User: Which surface of HypA, a bacterial nickel chaperone for hydrogenase maturation, does this nanobody cover?

Target: MHEAHLMKDFIHKIEQIAVQEKAKKVTSVRVWLGALTNMSSAHFMEHFMQSSVGTIAEGALVETVISTDFLDKNAQNIIIDSLEVDL

Starting nanobody: QVQLVESGGGLVQAGGSLRLSCAASGFTFRIIYLWWYRQAPGKEREWVAAIYNGRDYPWYADSVKGRFTISRDNAKNTVYLQMNSLKPEDTAVYYCNVYYRDRDGDNDSYWGQGTQVTVSA

Folding the sequences together gives this model.
Amino acid sequence: MHEAHLMKDFIHKIEQIAVQEKAKKVTSVRVWLGALTNMSSAHFMEHFMQSSVGTIAEGALVETVISTDFLDKNAQNIIIDSLEVDL
Amino acid sequence: QVQLVESGGGLVQAGGSLRLSCAASGFTFRIIYLWWYRQAPGKEREWVAAIYNGRDYPWYADSVKGRFTISRDNAKNTVYLQMNSLKPEDTAVYYCNVYYRDRDGDNDSYWGQGTQVTVSA
Repeated sequence: MHEAHLMKDFIHKIEQIAVQEKAKKVTSVRVWLGALTNMSSAHFMEHFMQSSVGTIAEGALVETVISTDFLDKNAQNIIIDSLEVDL
Repeated sequence: QVQLVESGGGLVQAGGSLRLSCAASGFTFRIIYLWWYRQAPGKEREWVAAIYNGRDYPWYADSVKGRFTISRDNAKNTVYLQMNSLKPEDTAVYYCNVYYRDRDGDNDSYWGQGTQVTVSA
């Protein structure tokens, strides 16, 4: 439920960056997962693959990094570390 | 009629190998992903491998990387899961899943019935 909200915001941010970069396709995403999101790499991957269908990020390779710092100011957030795109 | 039929499960000793098959038929819509999931008794169902229908970019769960290989034969509409170096913790019912886009533009899943894999110590 809150995972779906986080994923929607994450996909939206990817789309915004892609538009700014005038990208035709997002091919890879590196993602930082806050410690309080309570998402495993597997759960994140499943949500992302399903939620990205029909968007510029459909089929993108995903790499996750999971934080263990529960005091991080972004502990409840999902952060884009990097994107790879086709122009 | 849409059907997914898994086969190839069985009993195997640790260190052994099995090859699972998922034969798909009756699909008249765009298939997006083909997944292998598994569910052990008392545990949540988890995905273990996936393949994107449009490019040969497989994904694997960390627990199976280097041991399992997903592949497909488009001529037979069949997806395979080659499972090597099997461990007792791989014991589960393995399910094939098709994630697709229907005629209304909605995304949905279709599940097979599952095939039992049992790995003895």

Model: It covers a helix bearing the target's Met45, Glu46, Met49 and Gln50, the following loop with Val53, Glu58 and Gly59, and Leu61 on a strand. Numbering is sequential along each chain, not by an antibody scheme. Every structure and binding effect here comes from computation, not experiment. Each candidate carries swaps in the binder and is compared with the reference, the best design so far.

User: The binder's Tyr99, in CDR3, lies against the target's Gln50 and Val53. What does Y99T do to the strength of the complex?

Model: It is predicted to strengthen it, so this becomes the reference. Thr99 only grazes Val53, but the binder's Ile32 now reaches the target's Glu58, while its Arg55 and Asn107 hydrogen-bond to the backbone of Gly59 and Gln50, respectively. Removing the ring may let the binder settle closer.

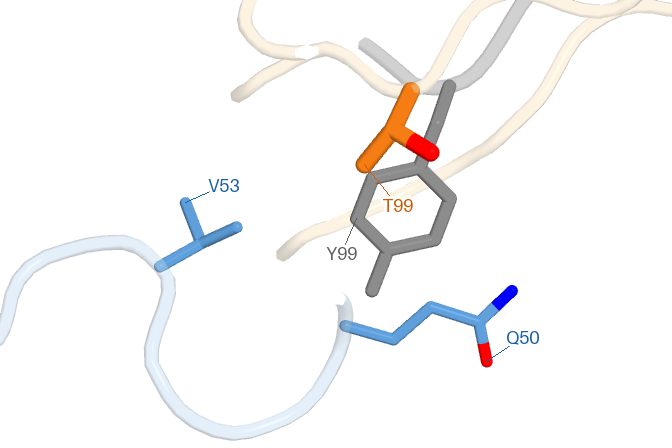
Y99T beside the target's Gln50 and Val53, with the old side chain gray, the new one orange and target residues blue. Here and below, any dashes link polar atoms that lie close in one sampled model; the text counts only contacts that most of the models share.

User: In CDR1, the binder's Arg30 forms a salt bridge with the target's Glu58. Its Tyr33 rests on Met49, Val53 and Gly59, hydrogen-bonding to the backbone of Met49 and Gly59. Characterise the effect of R30I with Y33N.

Model: Very unfavourable in the prediction, with no reliable placement of the binder. Losing the ring's broad contact may matter, but this pair cannot separate the swaps.

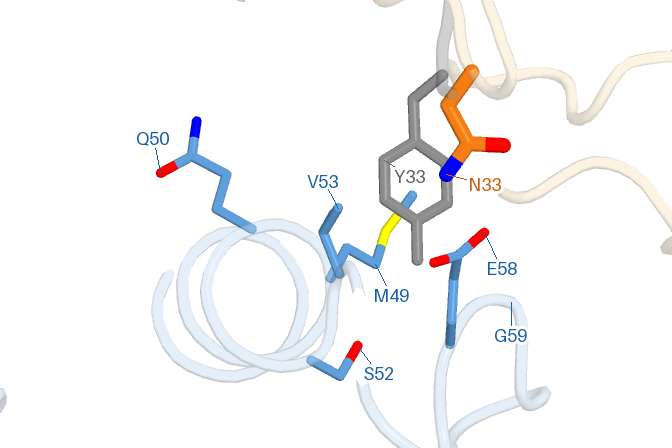
Y33N laid onto the earlier pose, near the target's Met49, Val53 and Gly59.

User: Classify Y33Q alone, replacing that same tyrosine, as affinity-enhancing, affinity-reducing or neutral.

Model: Strongly affinity-reducing, as modelled, and the binding position is uncertain. Glutamine can hydrogen-bond, but probably cannot replace a flat ring spanning the target's helix and loop.

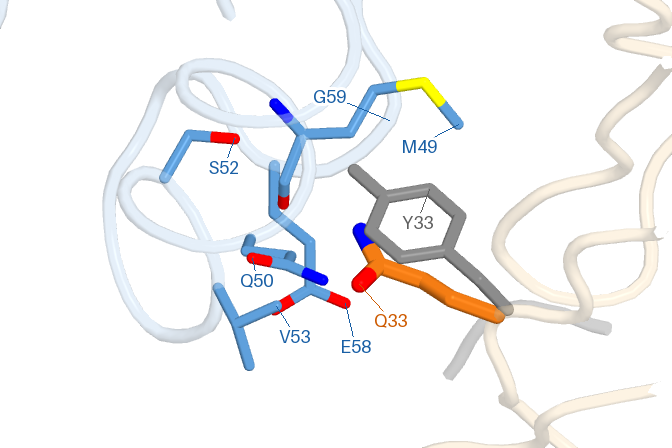
Y33Q laid onto the earlier pose, near the target's Met49, Val53 and Gly59.

User: Imagine changing only R30K, at the salt bridge to the target's Glu58. How would affinity compare?

Model: Predicted affinity is roughly unchanged, and the reference keeps arginine. Lys30 makes no lasting contact with the target, which suggests the bridge contributes little.

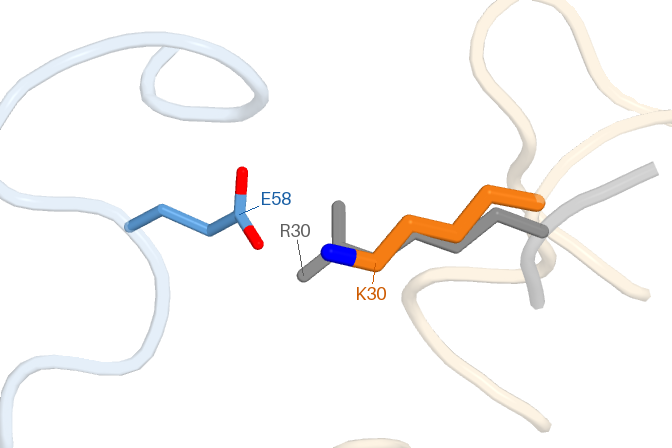
R30K beside the target's Glu58.

User: What does R30K with Y33R do, replacing both that bridging arginine and the ring on the target's Met49?

Model: It greatly weakens the modelled complex, and no dependable arrangement emerges. Since R30K alone is neutral, Y33R is the likely cause. A flexible, charged side chain seems ill suited to this largely nonpolar patch.

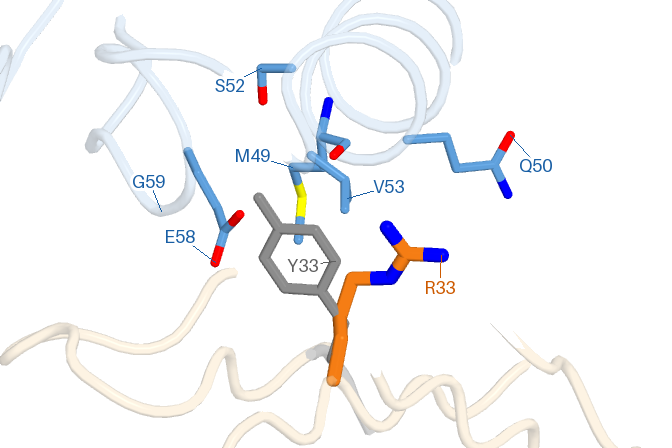
Y33R laid onto the earlier pose, near the target's Met49, Val53 and Gly59.

User: The binder's Tyr52, in CDR2, lies over the target's Glu58 and Gly59 and hydrogen-bonds to Glu58. How would you characterise Y52L?

Model: Predicted binding suffers badly, with the binder's placement unresolved. Leucine has neither a hydroxyl for the glutamate nor a flat face for the glycine, and either loss could matter.

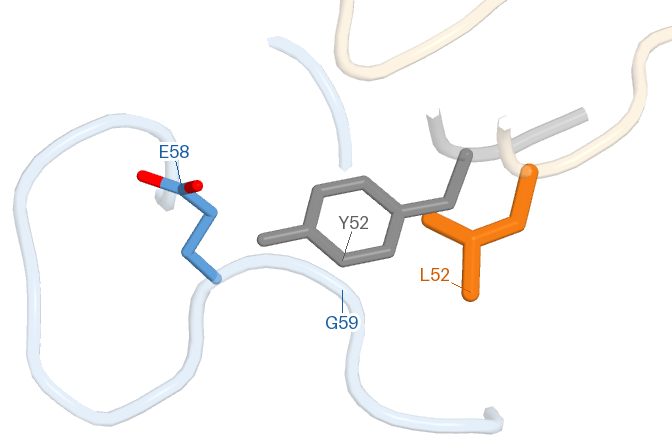
Y52L beside the target's Glu58 and Gly59.

User: The binder's Ile32, in CDR1, touches the target's Val53 and Glu58. Where would you class I32Q?

Model: As sharply affinity-reducing in the model, which finds no convincing way to dock it. A longer, polar side chain is probably a poor partner for Val53.

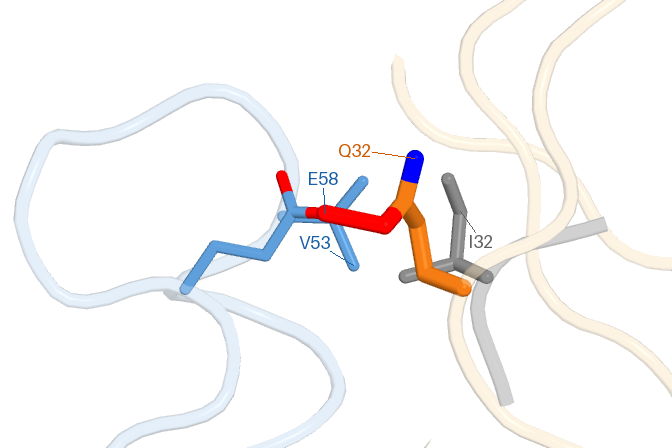
I32Q beside the target's Val53 and Glu58.

User: Picture Y33T with Y57W. The binder's Tyr33 spans the target's Met49, Val53 and Gly59, and its Tyr57, in CDR2, leans on Leu61. How would affinity compare?

Model: It is expected to be far lower, with no trustworthy pose. The earlier losses at position 33 make threonine a suspect, though tryptophan's effect is not isolated.

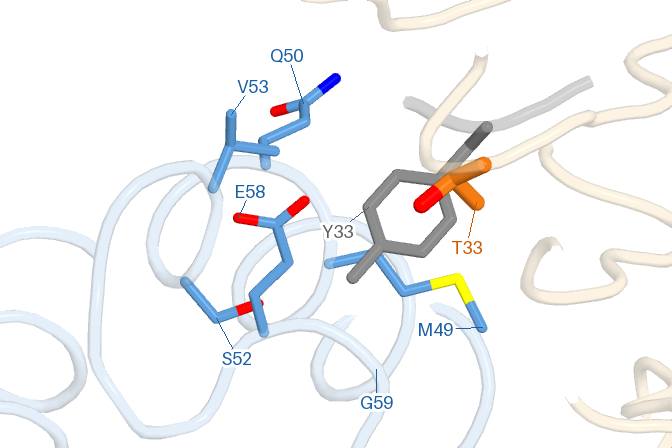
Y33T near the target's Met49, Val53 and Gly59.

User: What does Y52Q with R101K do? The binder's Tyr52 bonds to the target's Glu58, while its Arg101, in CDR3, just brushes Val53 and Gly54.

Model: The predicted complex is much weaker and its geometry uncertain. That fits a need for the ring at 52, although the lysine may contribute.

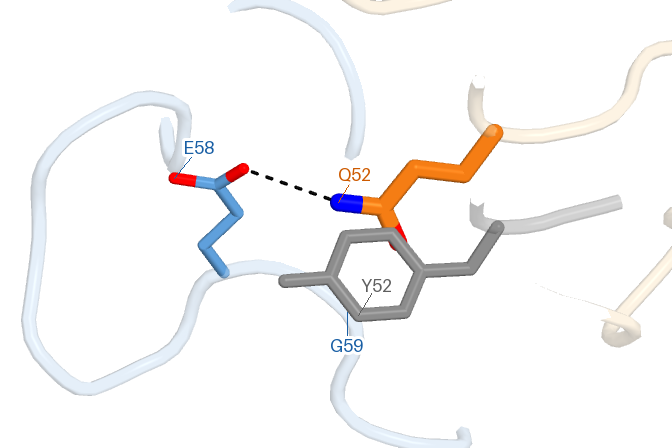
Y52Q beside the target's Glu58 and Gly59.

User: Characterise I32V, at the isoleucine touching the target's Val53 and Glu58.

Model: Favourable: predicted binding improves, and this is the new reference. Val32 keeps both contacts, and the binder's Arg101 now presses on Val53, although its Tyr33 and Arg55 lose backbone bonds to the target's Met49 and Gly59, respectively. A smaller side chain that stays nonpolar may fit more comfortably.

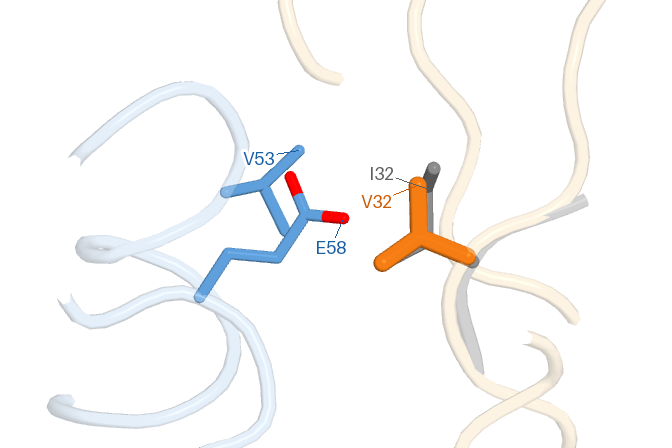
I32V beside the target's Val53 and Glu58.

User: The binder's Tyr33 still covers the target's Met49, Val53 and Gly59, and its Ala50, in CDR2, skims Met49. Classify Y33W with A50M.

Model: Strongly affinity-reducing, by prediction. Trp33 contacts Met49 and bonds to its backbone but leaves Val53 and Gly59. Met50 reaches the target's Met45 and Met49, while the binder's Trp47 loses Met45 and its Trp59 loses Gly59. The combined bulk may displace useful neighbours.

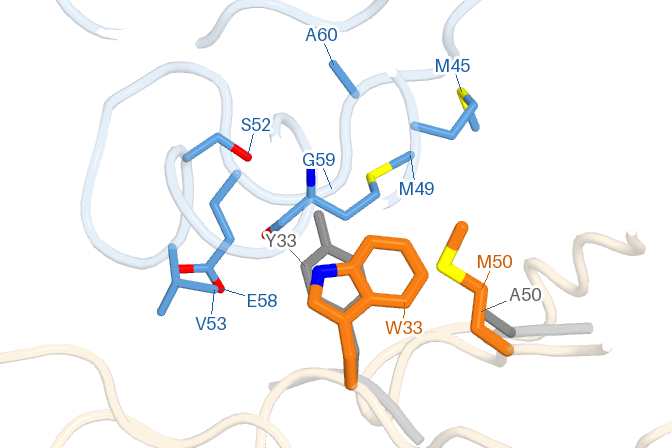
Y33W and A50M near the target's Met45, Met49, Val53 and Gly59.

User: Imagine Y57R with P58T. The binder's Tyr57 leans on the target's Leu61, and its Pro58 has no persistent contact. How would affinity compare?

Model: Computed affinity is higher, and both swaps are carried forward. Arg57 touches the target's Thr27 and Leu61 and hydrogen-bonds to the backbone of Thr27 and Gly59. Thr58 only brushes Leu61. The new bonds may help, but so might freeing the binder's backbone from proline.

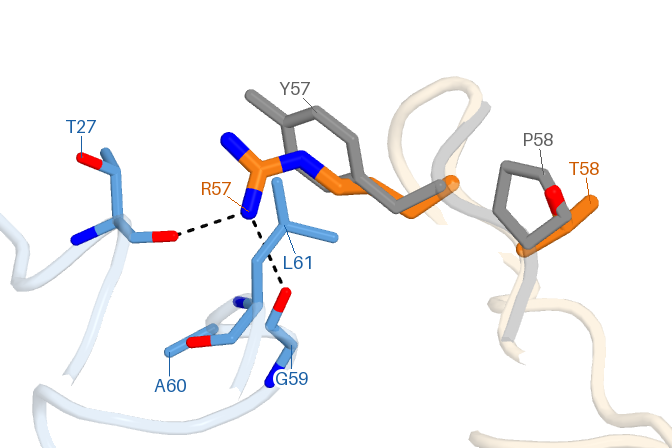
Y57R and P58T near the target's Thr27, Gly59 and Leu61.

User: The binder's Arg30 and Tyr52 both engage the target's Glu58. What does R30I with Y52E do to the complex?

Model: It weakens it greatly in the prediction. Neither new residue holds a contact, the binder's Tyr33 and Trp59 leave the target's Gly59, and its Arg57 loses the bond to Thr27. Besides removing the ring, the pair trades a positive charge for a negative one near Glu58, which plausibly repels it.

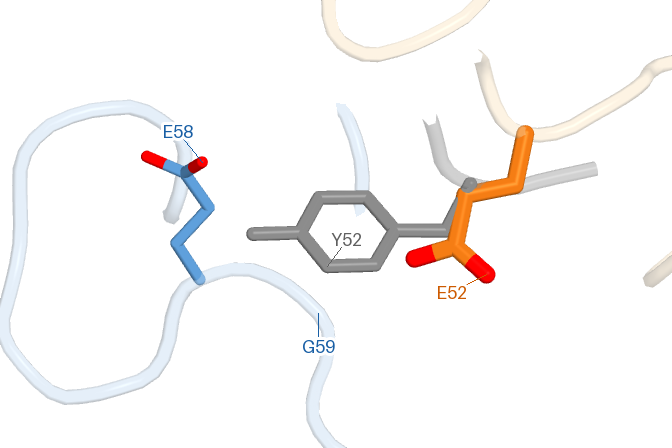
Y52E beside the target's Glu58 and Gly59.

User: The binder's Val32 touches the target's Val53 and Glu58. Its Asn107, in CDR3, sits against Val53 and bonds to its backbone. Characterise V32N with N107W.

Model: Very unfavourable for predicted binding, with no secure placement. Polarity at 32 echoes I32Q, and tryptophan could crowd the target's loop, but their shares are unknown.

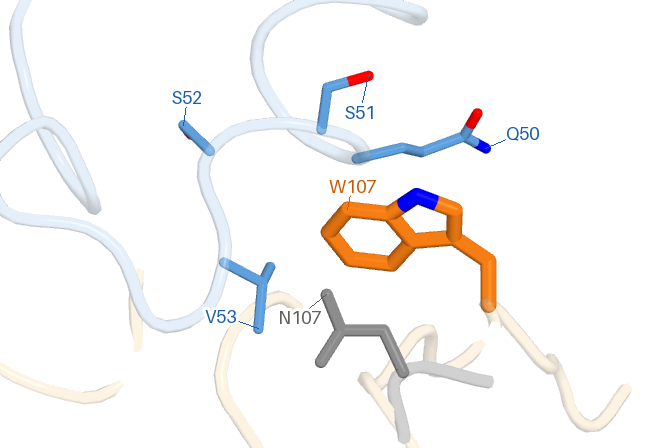
N107W near the target's Gln50, Ser52 and Val53.

User: The binder's Arg57 contacts the target's Thr27, Gly59 and Leu61, while its Ser109, in CDR3, has no regular partner. Classify R57N with S109R.

Model: Affinity-enhancing, as computed, making this the reference. Asn57 gives up Thr27 but keeps the Gly59 backbone bond and Leu61 contact, and Arg109 reaches the target's Gln50. The binder's Thr99 gains a hydrogen bond to Gln50, and its Tyr33 and Trp59 gain backbone bonds to Met49 and Ala60, respectively, while its Asn107 loses the bond to Val53. The gain may be spread across this network.

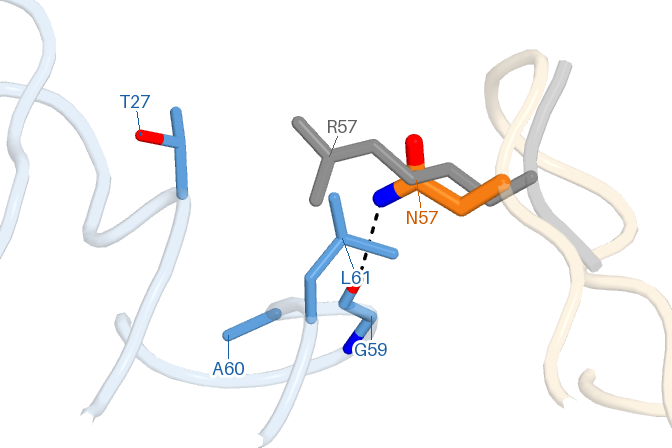
R57N near the target's Thr27, Gly59 and Leu61.

User: Imagine N57Y with R109S, replacing the asparagine on the target's Gly59 and Leu61 and the arginine on Gln50. How would affinity compare?

Model: Predicted affinity is lower than the reference's. Tyr57 scarcely meets Gly59, and Ser109 loses Gln50. The binder's Arg101 and Asn107 gain contacts with the target's loop, but its Tyr33 loses its Met49 bond and Gly59 packing, and its Trp59 leaves Met45. Either swap could be responsible.

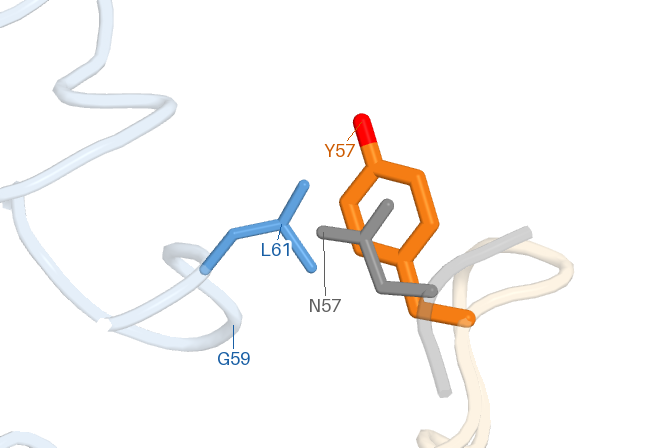
N57Y beside the target's Gly59 and Leu61.

User: The binder's Thr99 now touches and hydrogen-bonds to the target's Gln50. What does T99F do to the complex?

Model: It weakens it, according to the model. Phe99 lies against Gln50 and Val53 but cannot make that bond. The binder's Tyr33 loses the target's Gly59, and its Arg109 loses Gln50. As with the original tyrosine, a ring here seems to hinder neighbouring contacts.

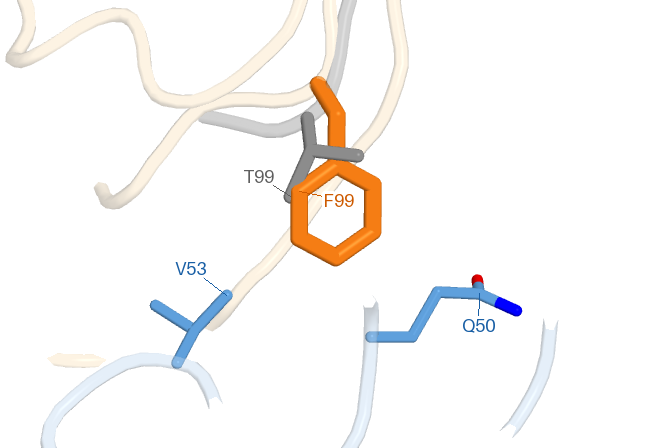
T99F beside the target's Gln50 and Val53.

User: The binder's Trp59, in CDR2, covers the target's Met45, Met49, Gly59 and Leu61 and bonds to the Ala60 backbone. Its Arg109 rests on Gln50. Characterise W59Y with R109N.

Model: Favourable: binding is predicted to improve, and both swaps stay. Tyr59 keeps the methionines and Leu61 and bonds to the backbone of both Gly59 and Ala60, while Asn109 hydrogen-bonds to Gln50. The binder's Arg101 reaches the target's Gly54 and its Asn107 regains the Val53 bond, though its Tyr33 loses the bond to Met49. Better-placed polar groups may explain the gain, but neither swap is isolated.

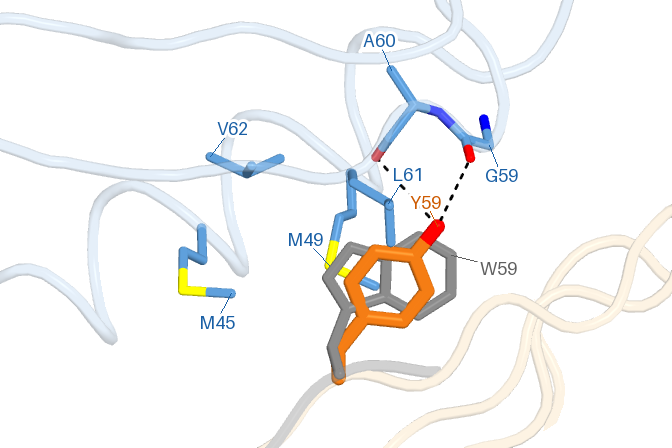
W59Y near the target's Met45, Met49, Gly59, Ala60 and Leu61.

User: Which design is best overall?

Model: That last candidate, which differs from the start by I32V, Y57N, P58T, W59Y, Y99T and S109N. It is predicted to bind far better, with a confidently modelled interface.

Final nanobody: QVQLVESGGGLVQAGGSLRLSCAASGFTFRIVYLWWYRQAPGKEREWVAAIYNGRDNTYYADSVKGRFTISRDNAKNTVYLQMNSLKPEDTAVYYCNVTYRDRDGDNDNYWGQGTQVTVSA

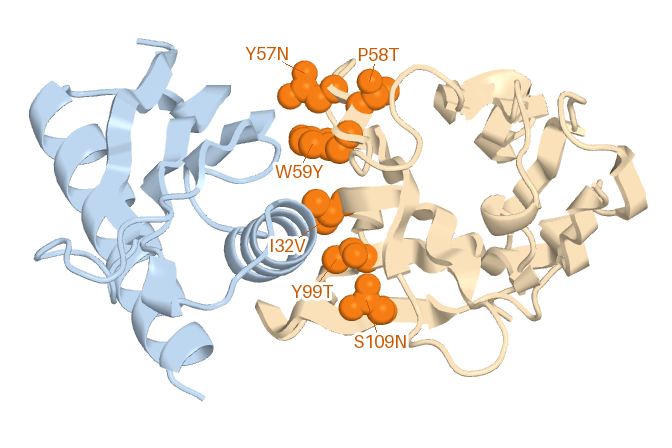
The whole final complex, with the target pale blue, the binder pale orange and side chains that differ from the start as orange spheres.

User: What does this target want from a binder?

Model: The predictions favor an aromatic core, with the binder's Tyr33 across the target's Met49, Val53 and Gly59, Tyr52 against Glu58 and Gly59, and Tyr59 over the methionines and Leu61. The binder's Trp35, Tyr37 and Trp47 cover the helix around the target's Glu46, though no swap tests them.

Around that core, they favor a small nonpolar residue at binder position 32 and threonine at 99. Asparagines at 57 and 109 suit the target's Gly59 backbone and Gln50, respectively, but the evidence comes only from paired swaps. The salt bridge from the binder's Arg30 appears dispensable.

The predictions argue against replacing the binder's Tyr33 or Tyr52, making position 32 polar, putting a ring at 99, or enlarging 33 and 50 together.